# Antibody Fv variants against an acyl-CoA thioesterase

The target is an acyl-CoA thioesterase from Halieaceae.

Target sequence: MNKFAVTITPRFYETDALGHINNAVIAAWFEVARVRFLESLGESEPSSAKDWILASFQIDFVAETFYGQDVVAKITGAEVGNSSLTVLCEMLQGDSVTVKGRAVLVHMDTSEKKPARIPDWLREKVAAYSS

Starting Fv, with VH and VL each numbered sequentially: VH: QVQLVQSGAEVKKPGASVKVSCKASGYTFTKYSLNWMRQAPGQGLEWMGWISIARGLATYADKFQGRVTFTLDTSISTAYMELSRLRSDDTAVYYCARLPPEGILKRIFIDIWGQGTLVTVSS VL: DVVMTQSPLSLPVTLGQPASISCRSSQSLVDFLGDNALHWYLQKPGQSPQLLIYLASDRYSGVPDRFSGSGSGTDFTLKISRVEAEDVGVYYCMQILDLPLTFGQGTKLEIK

Computed backbone of the complex, before any changes:
């Protein structure tokens, strides 16, 4: 089963003085991974984040992520509600999971400034991904 | 006063080794990391590697891998750089320089440099 | 390795006049947070390098405000609004985005 994944090469400037990846950088990597995931499902190009509001996110640092080795950010799950999409992510260095992430995105009707029902085509894509 | 004080100048023959010391004062040695640089006469600066003092883990530039070793004596707040199998083109001023304190979300930079140690390799 | 190219390499300046030094990198120095991983150093005659500018534009503590840095991506500039005698030395840009850390060739500033 091939889950959506992004390979990230950490930069030295993204470390702290101990060689660990900066926590704010890890949060930014998670954002890129979920945006690219949405694009892979057929959501609109880079502007897709403009039709969505991040309602919440959680990042658990379960082991240290180090400079000098690529990070694989893998989307491990996706679930739809009426107007919400929950995206789960793990980040790995080699065989080790170092970060677990969860984001809740709300689909918006920008003209009415209200949550809007997630389109059926996207519901189907998410259901097929999770099977 | 924050400073890094290095050992004095050395003259070596090709094939020998040199060990340069870098003693820290005025700050908590183990909360920073160190870089080592060198500067050949009339030349620019060249990075040799970096050591995390808290972890004792060193990363060396590829050019020096296998010839350079970084070590520490934290009891006297001192770092060492040893370069082996010296060649005439290793003649340079060698510098230690510190990285910022450990901290979440702090951006790293190299702020304080030692005064430099001239190593002359002549045959 | 990221190649850093400075110009000019020699910069004679009349005392009290402005000076400008260019630094170009072989690839973007912008990291994932949008910060430019570029620093400027001054090595005065007979001294070790001292930090002037970090994050491309932020002055280090104690650096006079006549020094300013600007630029983003691959093109950076250090400016001295009014050169003083104490500004004589060699100026280096350094990238800290990726290892190995790399420096420009240096710009020697002299009072003419």
């Amino acid at each position: 089963m091939n889950k959506f994944a992004v390979t990230i090469t950490p930069r030295f400037y993204e470390t702290d003085a101990l060689g660990h990846i900066n926590n704010a950088v890890i949060a930014a990597w998670f954002e890129v991974a979920r945006v690219r995931f949405l694009e892979s499902l057929g959501e609109s190009e880079p502007s897709s984040a403009k039709d969505w509001i991040l309602a919440s996110f959680q990042i658990d640092f379960v082991a240290e992520t180090f400079y000098g080795q690529d990070v694989v950010a893998k989307i491990t799950g996706a679930e739809v509600g009426n107007s919400s999409l929950t995206v789960l992510c793990e980040m790995l260095q080699g065989d080790s999971v170092t970060v677990k992430g969860r984001a809740v995105l709300v689909h918006m009707d920008t003209s009415e400034k209200k949550p809007a029902r997630i389109p059926d085509w996207l519901r189907e894509k998410v259901a097929a991904y999770s099977s | 006063q924050v400073q890094l004080v290095q050992s004095g100048a050395e003259v070596k023959k090709p094939g020998a080794s040199v060990k340069v010391s870098c003693k820290a004062s005025g700050y908590t040695f183990t909360k920073y990391s160190l870089n080592w640089m060198r500067q050949a006469p009339g030349q620019g600066l060249e990075w040799m590697g970096w050591i995390s003092i808290a972890r004792g883990l060193a990363t060396y530039a590829d050019k020096f891998q296998g010839r350079v070793t970084f070590t520490l004596d934290t009891s006297i707040s001192t770092a060492y750089m040893e370069l082996s199998r010296l060649r005439s083109d290793d003649t340079a001023v060698y510098y230690c320089a510190r990285l910022p304190p450990e901290g979440i979300l702090k951006r790293i930079f190299i702020d304080i440099w030692g005064q430099g140690t001239l190593v002359t390799v002549s045959s | 390795d990221v190649v850093m190219t400075q110009s000019p390499l020699s910069l004679p300046v009349t005392l009290g006049q402005p000076a400008s030094i260019s630094c170009r990198s072989s690839q973007s120095l912008v990291d994932f947070l949008g910060d430019n991983a570029l620093h400027w150093y001054l090595q005065k005659p007979g001294q070790s390098p001292q930090l002037l500018i970090y994050l491309a534009s932020d002055r280090y503590s104690g650096v006079p405000d006549r020094f300013s840095g600007s630029g983003s991506g691959t093109d950076f500039t250090l400016k001295i609004s009014r050169v003083e005698a104490e500004d004589v030395g060699v100026y280096y840009c350094m990238q800290i985005l990726d290892l190995p850390l790399t420096f420009g060739q240096g710009t020697k500033l002299e009072i003419k």

Every effect reported here, like every structure, comes from a computer prediction of the interface rather than from measurement.

## Small side chains beside target Tyr13, Ala17 and Leu18

Step 1. What does VL p.Ala37Val, in CDR-L1, do to the starting design?

Result: Predicted binding is weaker. VL Ala37 rests against target Tyr13, and valine adds two methyl groups there. The variant cannot be placed reliably on the target, so its contacts are unknown. The start remains the working design.

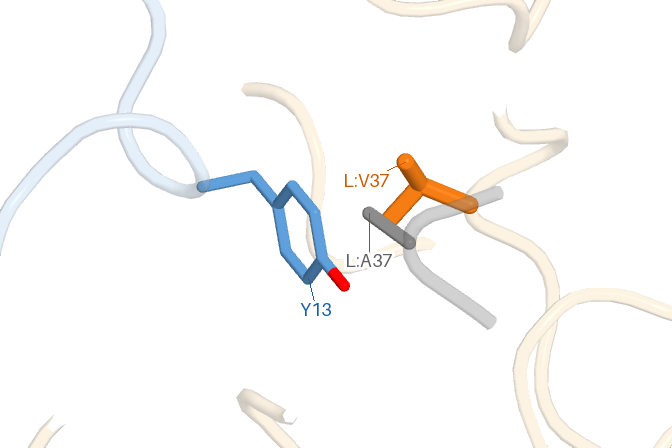
VL p.Ala37Val beside target Tyr13, with the old side chain gray, the new one orange and the target blue. In every panel, a dashed line is a polar contact in that particular model; some don't hold up in repeat predictions, and the text doesn't count them.

Step 2. How does VH p.Ser52His, in CDR-H2, fare?

Result: The mutation is predicted to be harmful and is dropped. The serine only grazes target Leu18. A histidine ring may be too bulky beside this target loop, but there is no dependable model of the complex to confirm it.

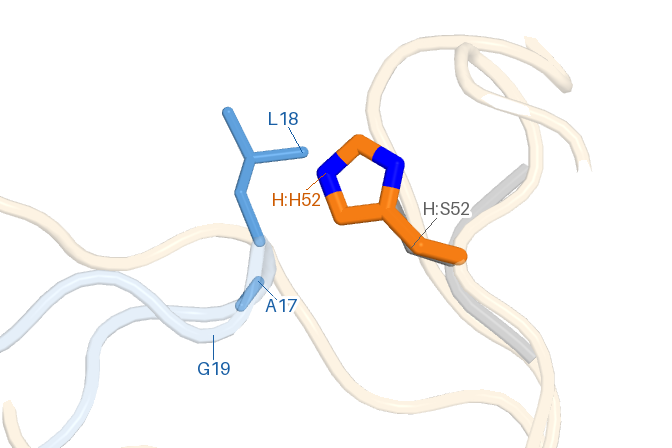
VH p.Ser52His laid onto the earlier pose, near target Ala17, Leu18 and Gly19.

Step 3. What follows from VH p.Pro100Ala, in CDR-H3?

Result: Predicted affinity is much higher, and this becomes the working design. Proline and alanine alike hardly reach target Ala17, and the gains lie further along CDR-H3. The VH Leu105 backbone now hydrogen-bonds to target Asn22, and VH Ile108 packs against target Ala17. Removing the proline ring plausibly frees the loop to settle closer.

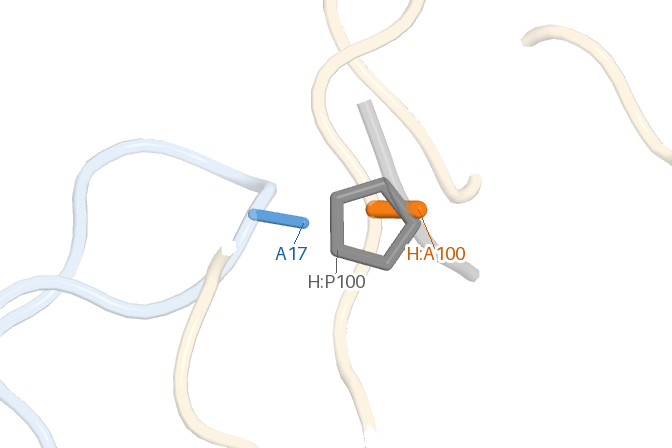
VH p.Pro100Ala beside target Ala17.

## Around target Phe12 and Tyr13

Step 4. With VH Ala100 in place, what does VL p.Ala37Val do?

Result: The modelled interaction gets much weaker, so alanine stays. Valine still touches target Tyr13, but VH Arg107 loses its hydrogen bond to that residue's backbone, and VL Asp31 loses contact with target Glu14. In this setting, the extra bulk seems to disturb the residues surrounding the tyrosine.

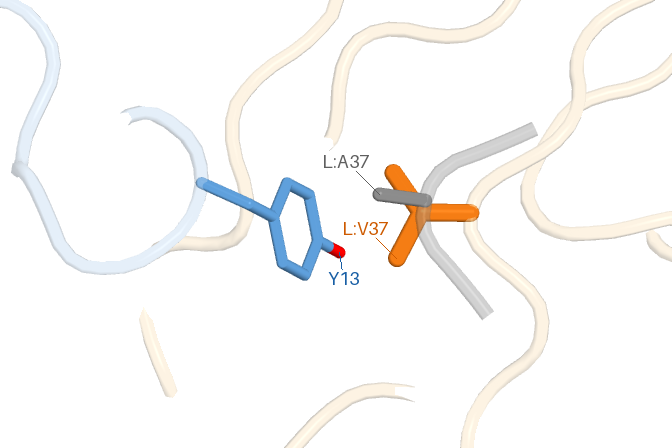
VL p.Ala37Val beside target Tyr13.

Step 5. What is the effect of VH p.Arg107Leu, in CDR-H3?

Result: Predicted affinity is lower, and arginine is retained. It lies against target Tyr13 and hydrogen-bonds to its backbone, whereas leucine has no side-chain donor and scarcely meets it. The VH Leu105 bond to target Asn22 also goes. New CDR-H2 contacts with target Ala17 and Leu18 apparently fail to compensate.

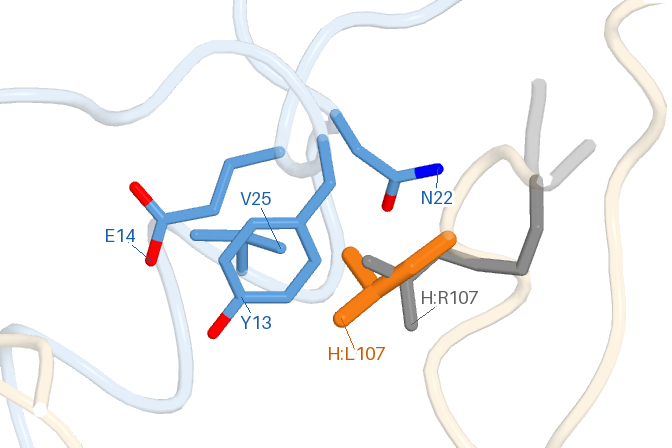
VH p.Arg107Leu with target Tyr13, Glu14, Asn22 and Val25.

Step 6. How does VH p.Ala54Ser + VL p.Ile96Val, in CDR-H2 and CDR-L3, compare?

Result: The pair is predicted to be harmful and is set aside. Either residue at VH 54 only brushes target Leu18. At VL 96, valine keeps the backbone bond and packing with target Tyr13 but, one carbon shorter, no longer reaches target Phe12. That lost hydrophobic contact is a plausible cause, though neither mutation is tested alone.

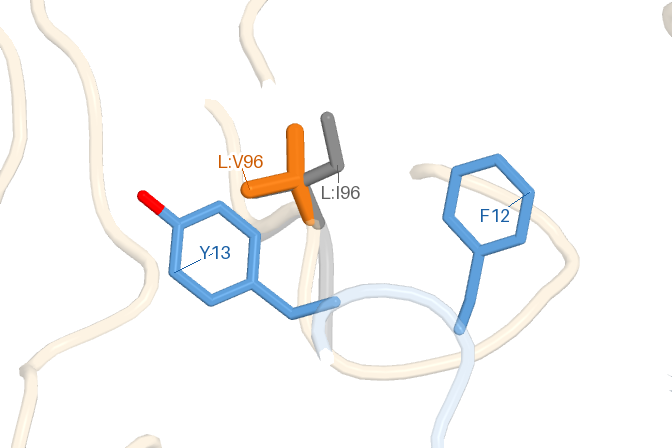
VL p.Ile96Val with target Phe12 and Tyr13.

Step 7. What happens with VL p.Asp31Pro, in CDR-L1?

Result: Predicted binding is far weaker, and aspartate stays. Proline keeps contact with target Tyr13 and removes a negative charge near target Glu14, which might seem useful. However, the hydrogen bonds from VL Phe32 to target Glu14 and from VH Arg107 to target Tyr13 both vanish. Proline's constrained backbone may reshape the loop at a cost greater than any relief of repulsion.

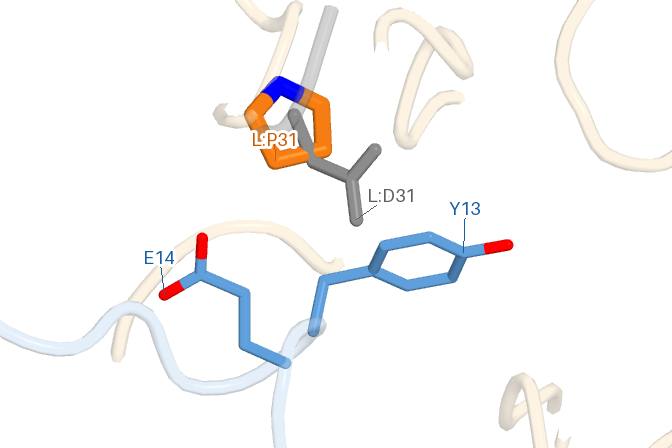
VL p.Asp31Pro with target Tyr13 and Glu14.

Step 8. What does VL p.Leu97Tyr change in CDR-L3?

Result: The modelled interaction gets weaker, so leucine remains. Tyrosine preserves the packing against target Arg11 and the backbone bonds with target Phe12 and Tyr13, and adds packing against the latter. Meanwhile VH Arg107 and VH Ile108 lose their hold on target Tyr13, suggesting that the new ring displaces more useful partners.

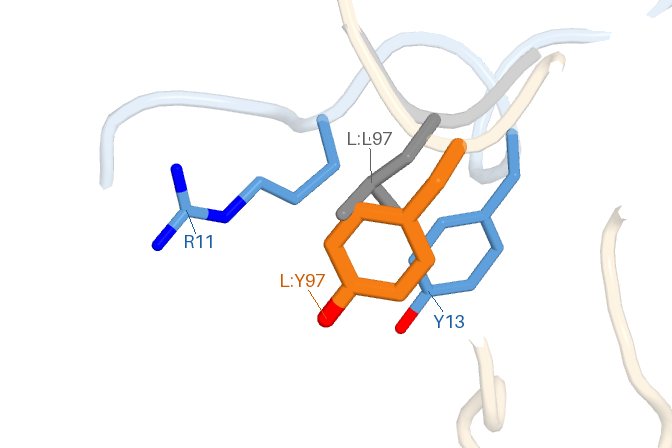
VL p.Leu97Tyr with target Arg11 and Tyr13.

Step 9. How does the same loop respond to VL p.Leu99Trp?

Result: Predicted affinity is much lower, and the mutation is discarded. Leucine contacts both target Phe12 and Tyr67. Tryptophan may be too large for the space by these rings, but the variant's placement is too uncertain to tell.

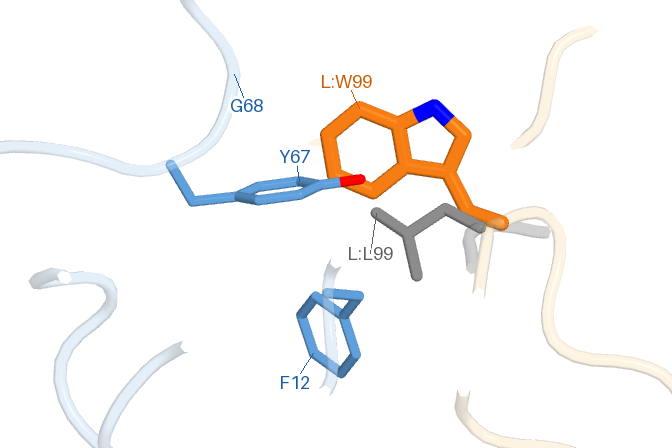
VL p.Leu99Trp laid onto the earlier pose, near target Phe12, Tyr67 and Gly68.

## The target helix at Ala24 to Val32 and the stretch from Arg11 to Ala17

Step 10. What comes of VH p.Tyr32His + VL p.Phe32Ile, in CDR-H1 and CDR-L1?

Result: Predicted binding is stronger, and both mutations enter the working design. VH 32 stays at the fringe of target Ala17 and Leu18. At VL 32, isoleucine keeps the backbone bond to target Glu14 and the packing against target Ala28 and Trp29, while trading target Val32 for Val25 and Glu14. A branched aliphatic group may suit this hydrophobic helix face, but the credit cannot be divided between the mutations.

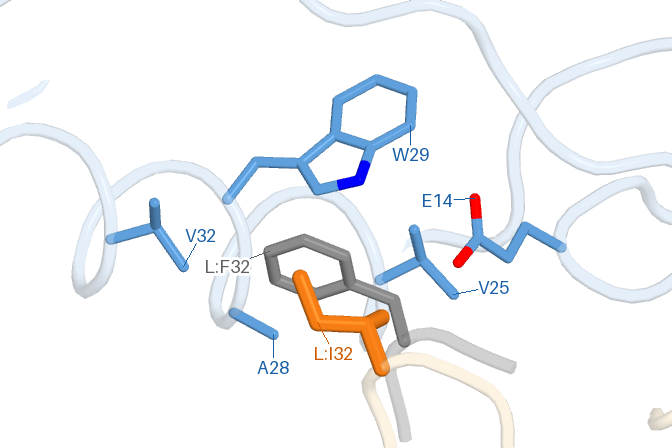
VL p.Phe32Ile with target Glu14, Val25, Ala28, Trp29 and Val32.

Step 11. What do the new charges of VH p.Ile108Arg + VL p.Leu97Asp do in CDR-H3 and CDR-L3?

Result: Together they are predicted to be very harmful, and neither is kept. Arginine hydrogen-bonds to the backbone of target Tyr13 and Asp16, but gives up isoleucine's packing against target Phe12 and Ala17. Aspartate forms a salt bridge with target Arg11 but loses the backbone bond to target Tyr13. The binder also shifts, so the new polar contacts seem to come at the expense of the overall fit.

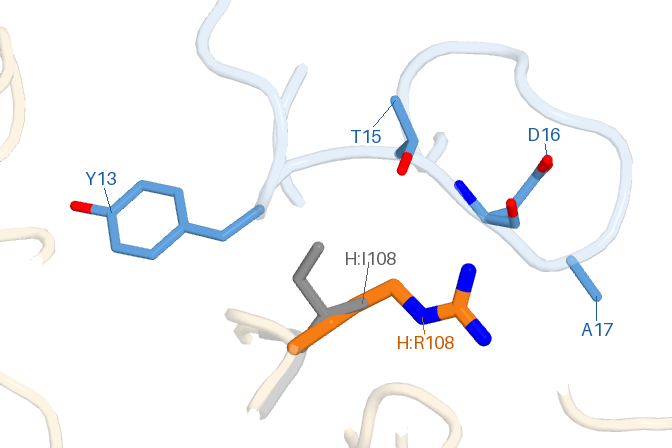
VH p.Ile108Arg with target Tyr13, Thr15, Asp16 and Ala17, the old binder laid onto the new pose.

Step 12. How does VH p.Arg107Leu fare in the current working design?

Result: Predicted binding is much weaker, so arginine stays. Leucine loses both the hydrogen bond and the packing with target Tyr13 and merely skims target Asn22. VL Ile32 also lets go of target Glu14. As in step 5, arginine's reach and hydrogen bonding appear to matter.

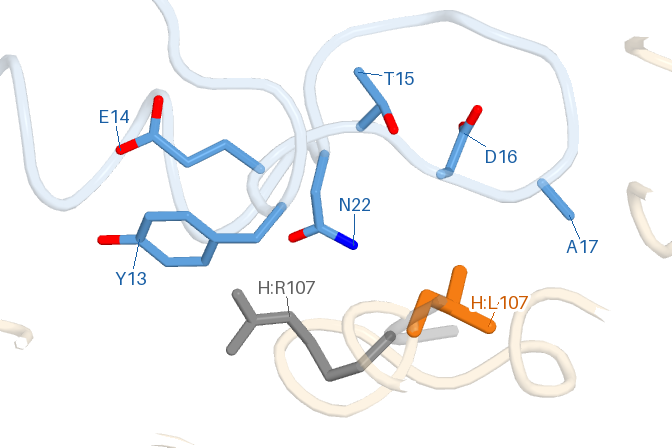
VH p.Arg107Leu with target Tyr13 through Ala17 and Asn22.

Step 13. How does VL p.Ala37Val fare in the current working design?

Result: Here it is predicted to be helpful, and it is carried forward. Valine, like alanine, touches target Tyr13. Elsewhere VH Trp50 gains packing against target Tyr67 and VH Arg55 bonds to the backbone of target Gly19, while VL Ile32 loses its contacts with target Glu14 and the charge of VL Asp31 is no longer close to that residue.

The local contact does not explain the reversal. Only the step 10 mutations separate this variant from that of step 4, so the value of valine appears to depend on one or both of them.

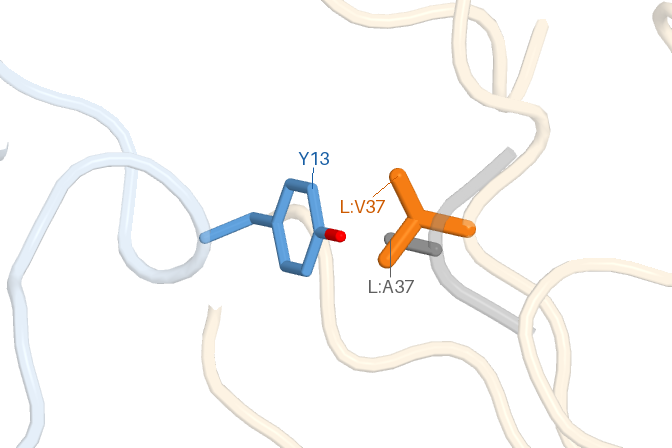
VL p.Ala37Val beside target Tyr13.

Step 14. What is the effect of VL p.Val37Ile + VL p.Leu97Glu?

Result: Predicted affinity is far lower, and the pair is dropped. Isoleucine still meets target Tyr13, and glutamate keeps leucine's contacts while adding a salt bridge to target Arg11. Across the interface, however, VH Arg55 loses target Gly19 and VH Leu105 loses target Asn22. Either mutation could be unsettling the VH side.

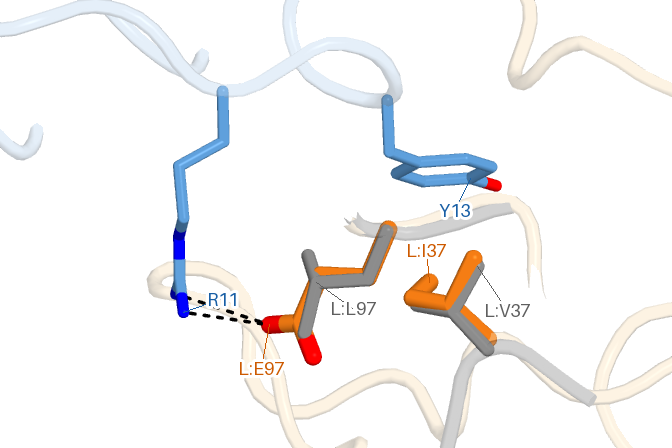
VL p.Val37Ile + VL p.Leu97Glu with target Arg11 and Tyr13.

## The flanks and centre of the site

Step 15. What follows from VH p.Arg55Phe + VL p.Leu55Gln, in CDR-H2 and CDR-L2?

Result: The modelled interaction gets weaker, leaving the working design unchanged. Phenylalanine keeps the packing against target Gly19 and Phe66 and adds target His20, but cannot make arginine's hydrogen bonds to the backbone of target Gly19 and Tyr67. Glutamine exchanges leucine's packing against target Tyr13 for a hydrogen bond. Either trade could account for the decline.

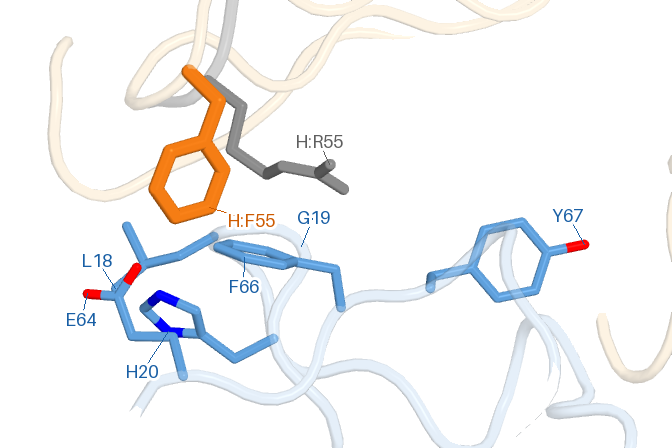
VH p.Arg55Phe with target Leu18, Gly19, His20, Glu64, Phe66 and Tyr67.

Step 16. What does VL p.Ile96Trp do in CDR-L3?

Result: It is predicted to be strongly harmful and is not adopted. Isoleucine packs against target Tyr13 and pairs with its backbone, whereas tryptophan makes only glancing contact with target Phe12 and Tyr13. The VH bonds to target Gly19 and Asn22 also disappear. The large ring probably keeps the surfaces from closing together.

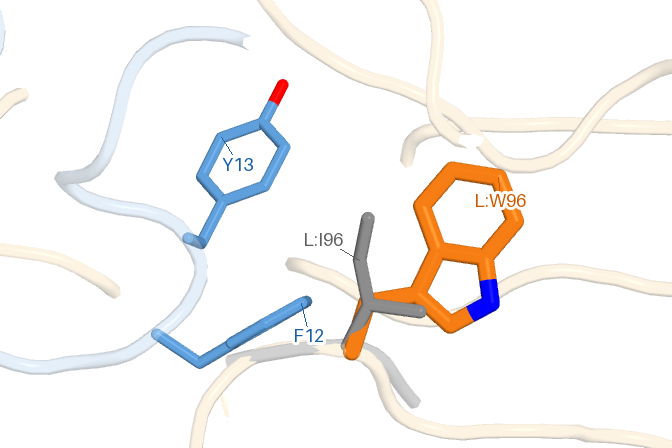
VL p.Ile96Trp with target Phe12 and Tyr13.

Step 17. How does VH p.His32Trp + VL p.Leu33Tyr, in CDR-H1 and CDR-L1, compare?

Result: Predicted binding is much weaker, and both are discarded. The histidine lightly touches target Ala17 and Leu18, and the leucine sits against target Ala24. Both replacements are larger and might crowd the site, but without a trustworthy pose neither can be singled out.

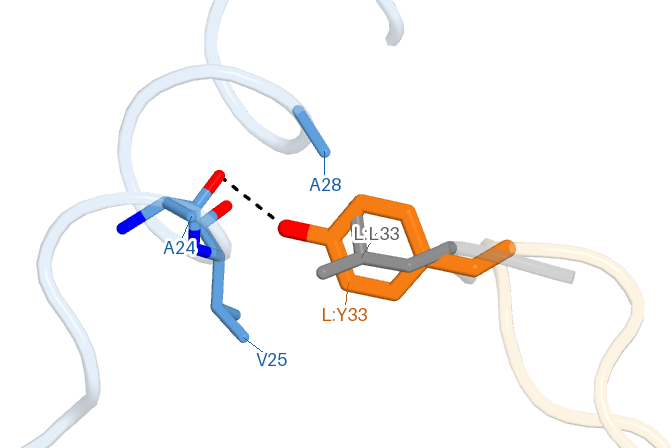
VL p.Leu33Tyr with target Ala24, Val25 and Ala28.

## The whole interface

The best design is that of step 13, carrying VH p.Tyr32His + VH p.Pro100Ala + VL p.Phe32Ile + VL p.Ala37Val. Its predicted binding is much stronger than that of the start, and its interface is modelled with confidence.

Final sequence: VH: QVQLVQSGAEVKKPGASVKVSCKASGYTFTKHSLNWMRQAPGQGLEWMGWISIARGLATYADKFQGRVTFTLDTSISTAYMELSRLRSDDTAVYYCARLAPEGILKRIFIDIWGQGTLVTVSS VL: DVVMTQSPLSLPVTLGQPASISCRSSQSLVDILGDNVLHWYLQKPGQSPQLLIYLASDRYSGVPDRFSGSGSGTDFTLKISRVEAEDVGVYYCMQILDLPLTFGQGTKLEIK

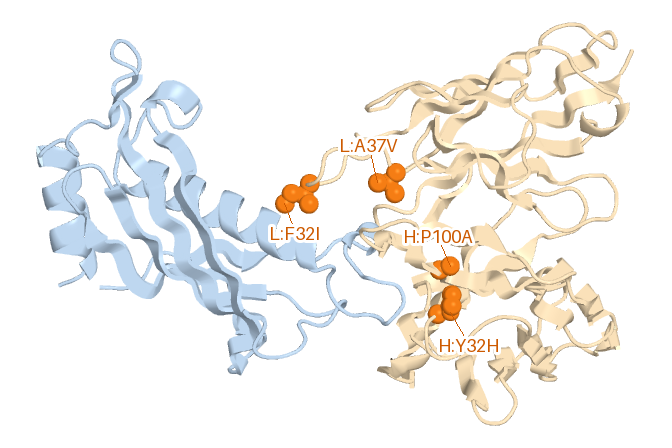
The final complex, with the target pale blue, the binder pale orange and side chains that differ from the start as orange spheres.

The predictions favor a close hydrophobic fit around target Phe12 and Tyr13, supplied by VH Trp50, Leu99 and Ile108 and by VL Val37, Leu55, Ile96, Leu99 and Leu101. VL Ile96 and Leu97 pair with the target backbone there, and VL Asp98 forms a salt bridge with target Arg11.

They also favor side chains that hydrogen-bond to the target backbone. The clearest case is VH Arg107, since every step that loses its bond to target Tyr13 lowers predicted affinity. VH Ser33, Ser52 and Arg55 play a similar role along target Ala17 to Gly19. Alanine is preferred to proline at VH 100, and aliphatic residues at VL 32 and 33 cover the target helix. Valine at VL 37 is favored only with the step 10 pair present.

The predictions argue against proline at VL 31 and against bulky rings at VH 52 or VL 96, 97 and 99. Acidic residues at VL 97, tested only in pairs, accompany much weaker predicted binding despite their salt bridge. On this target, a new contact is best judged together with the packing and backbone hydrogen bonds that are lost alongside it.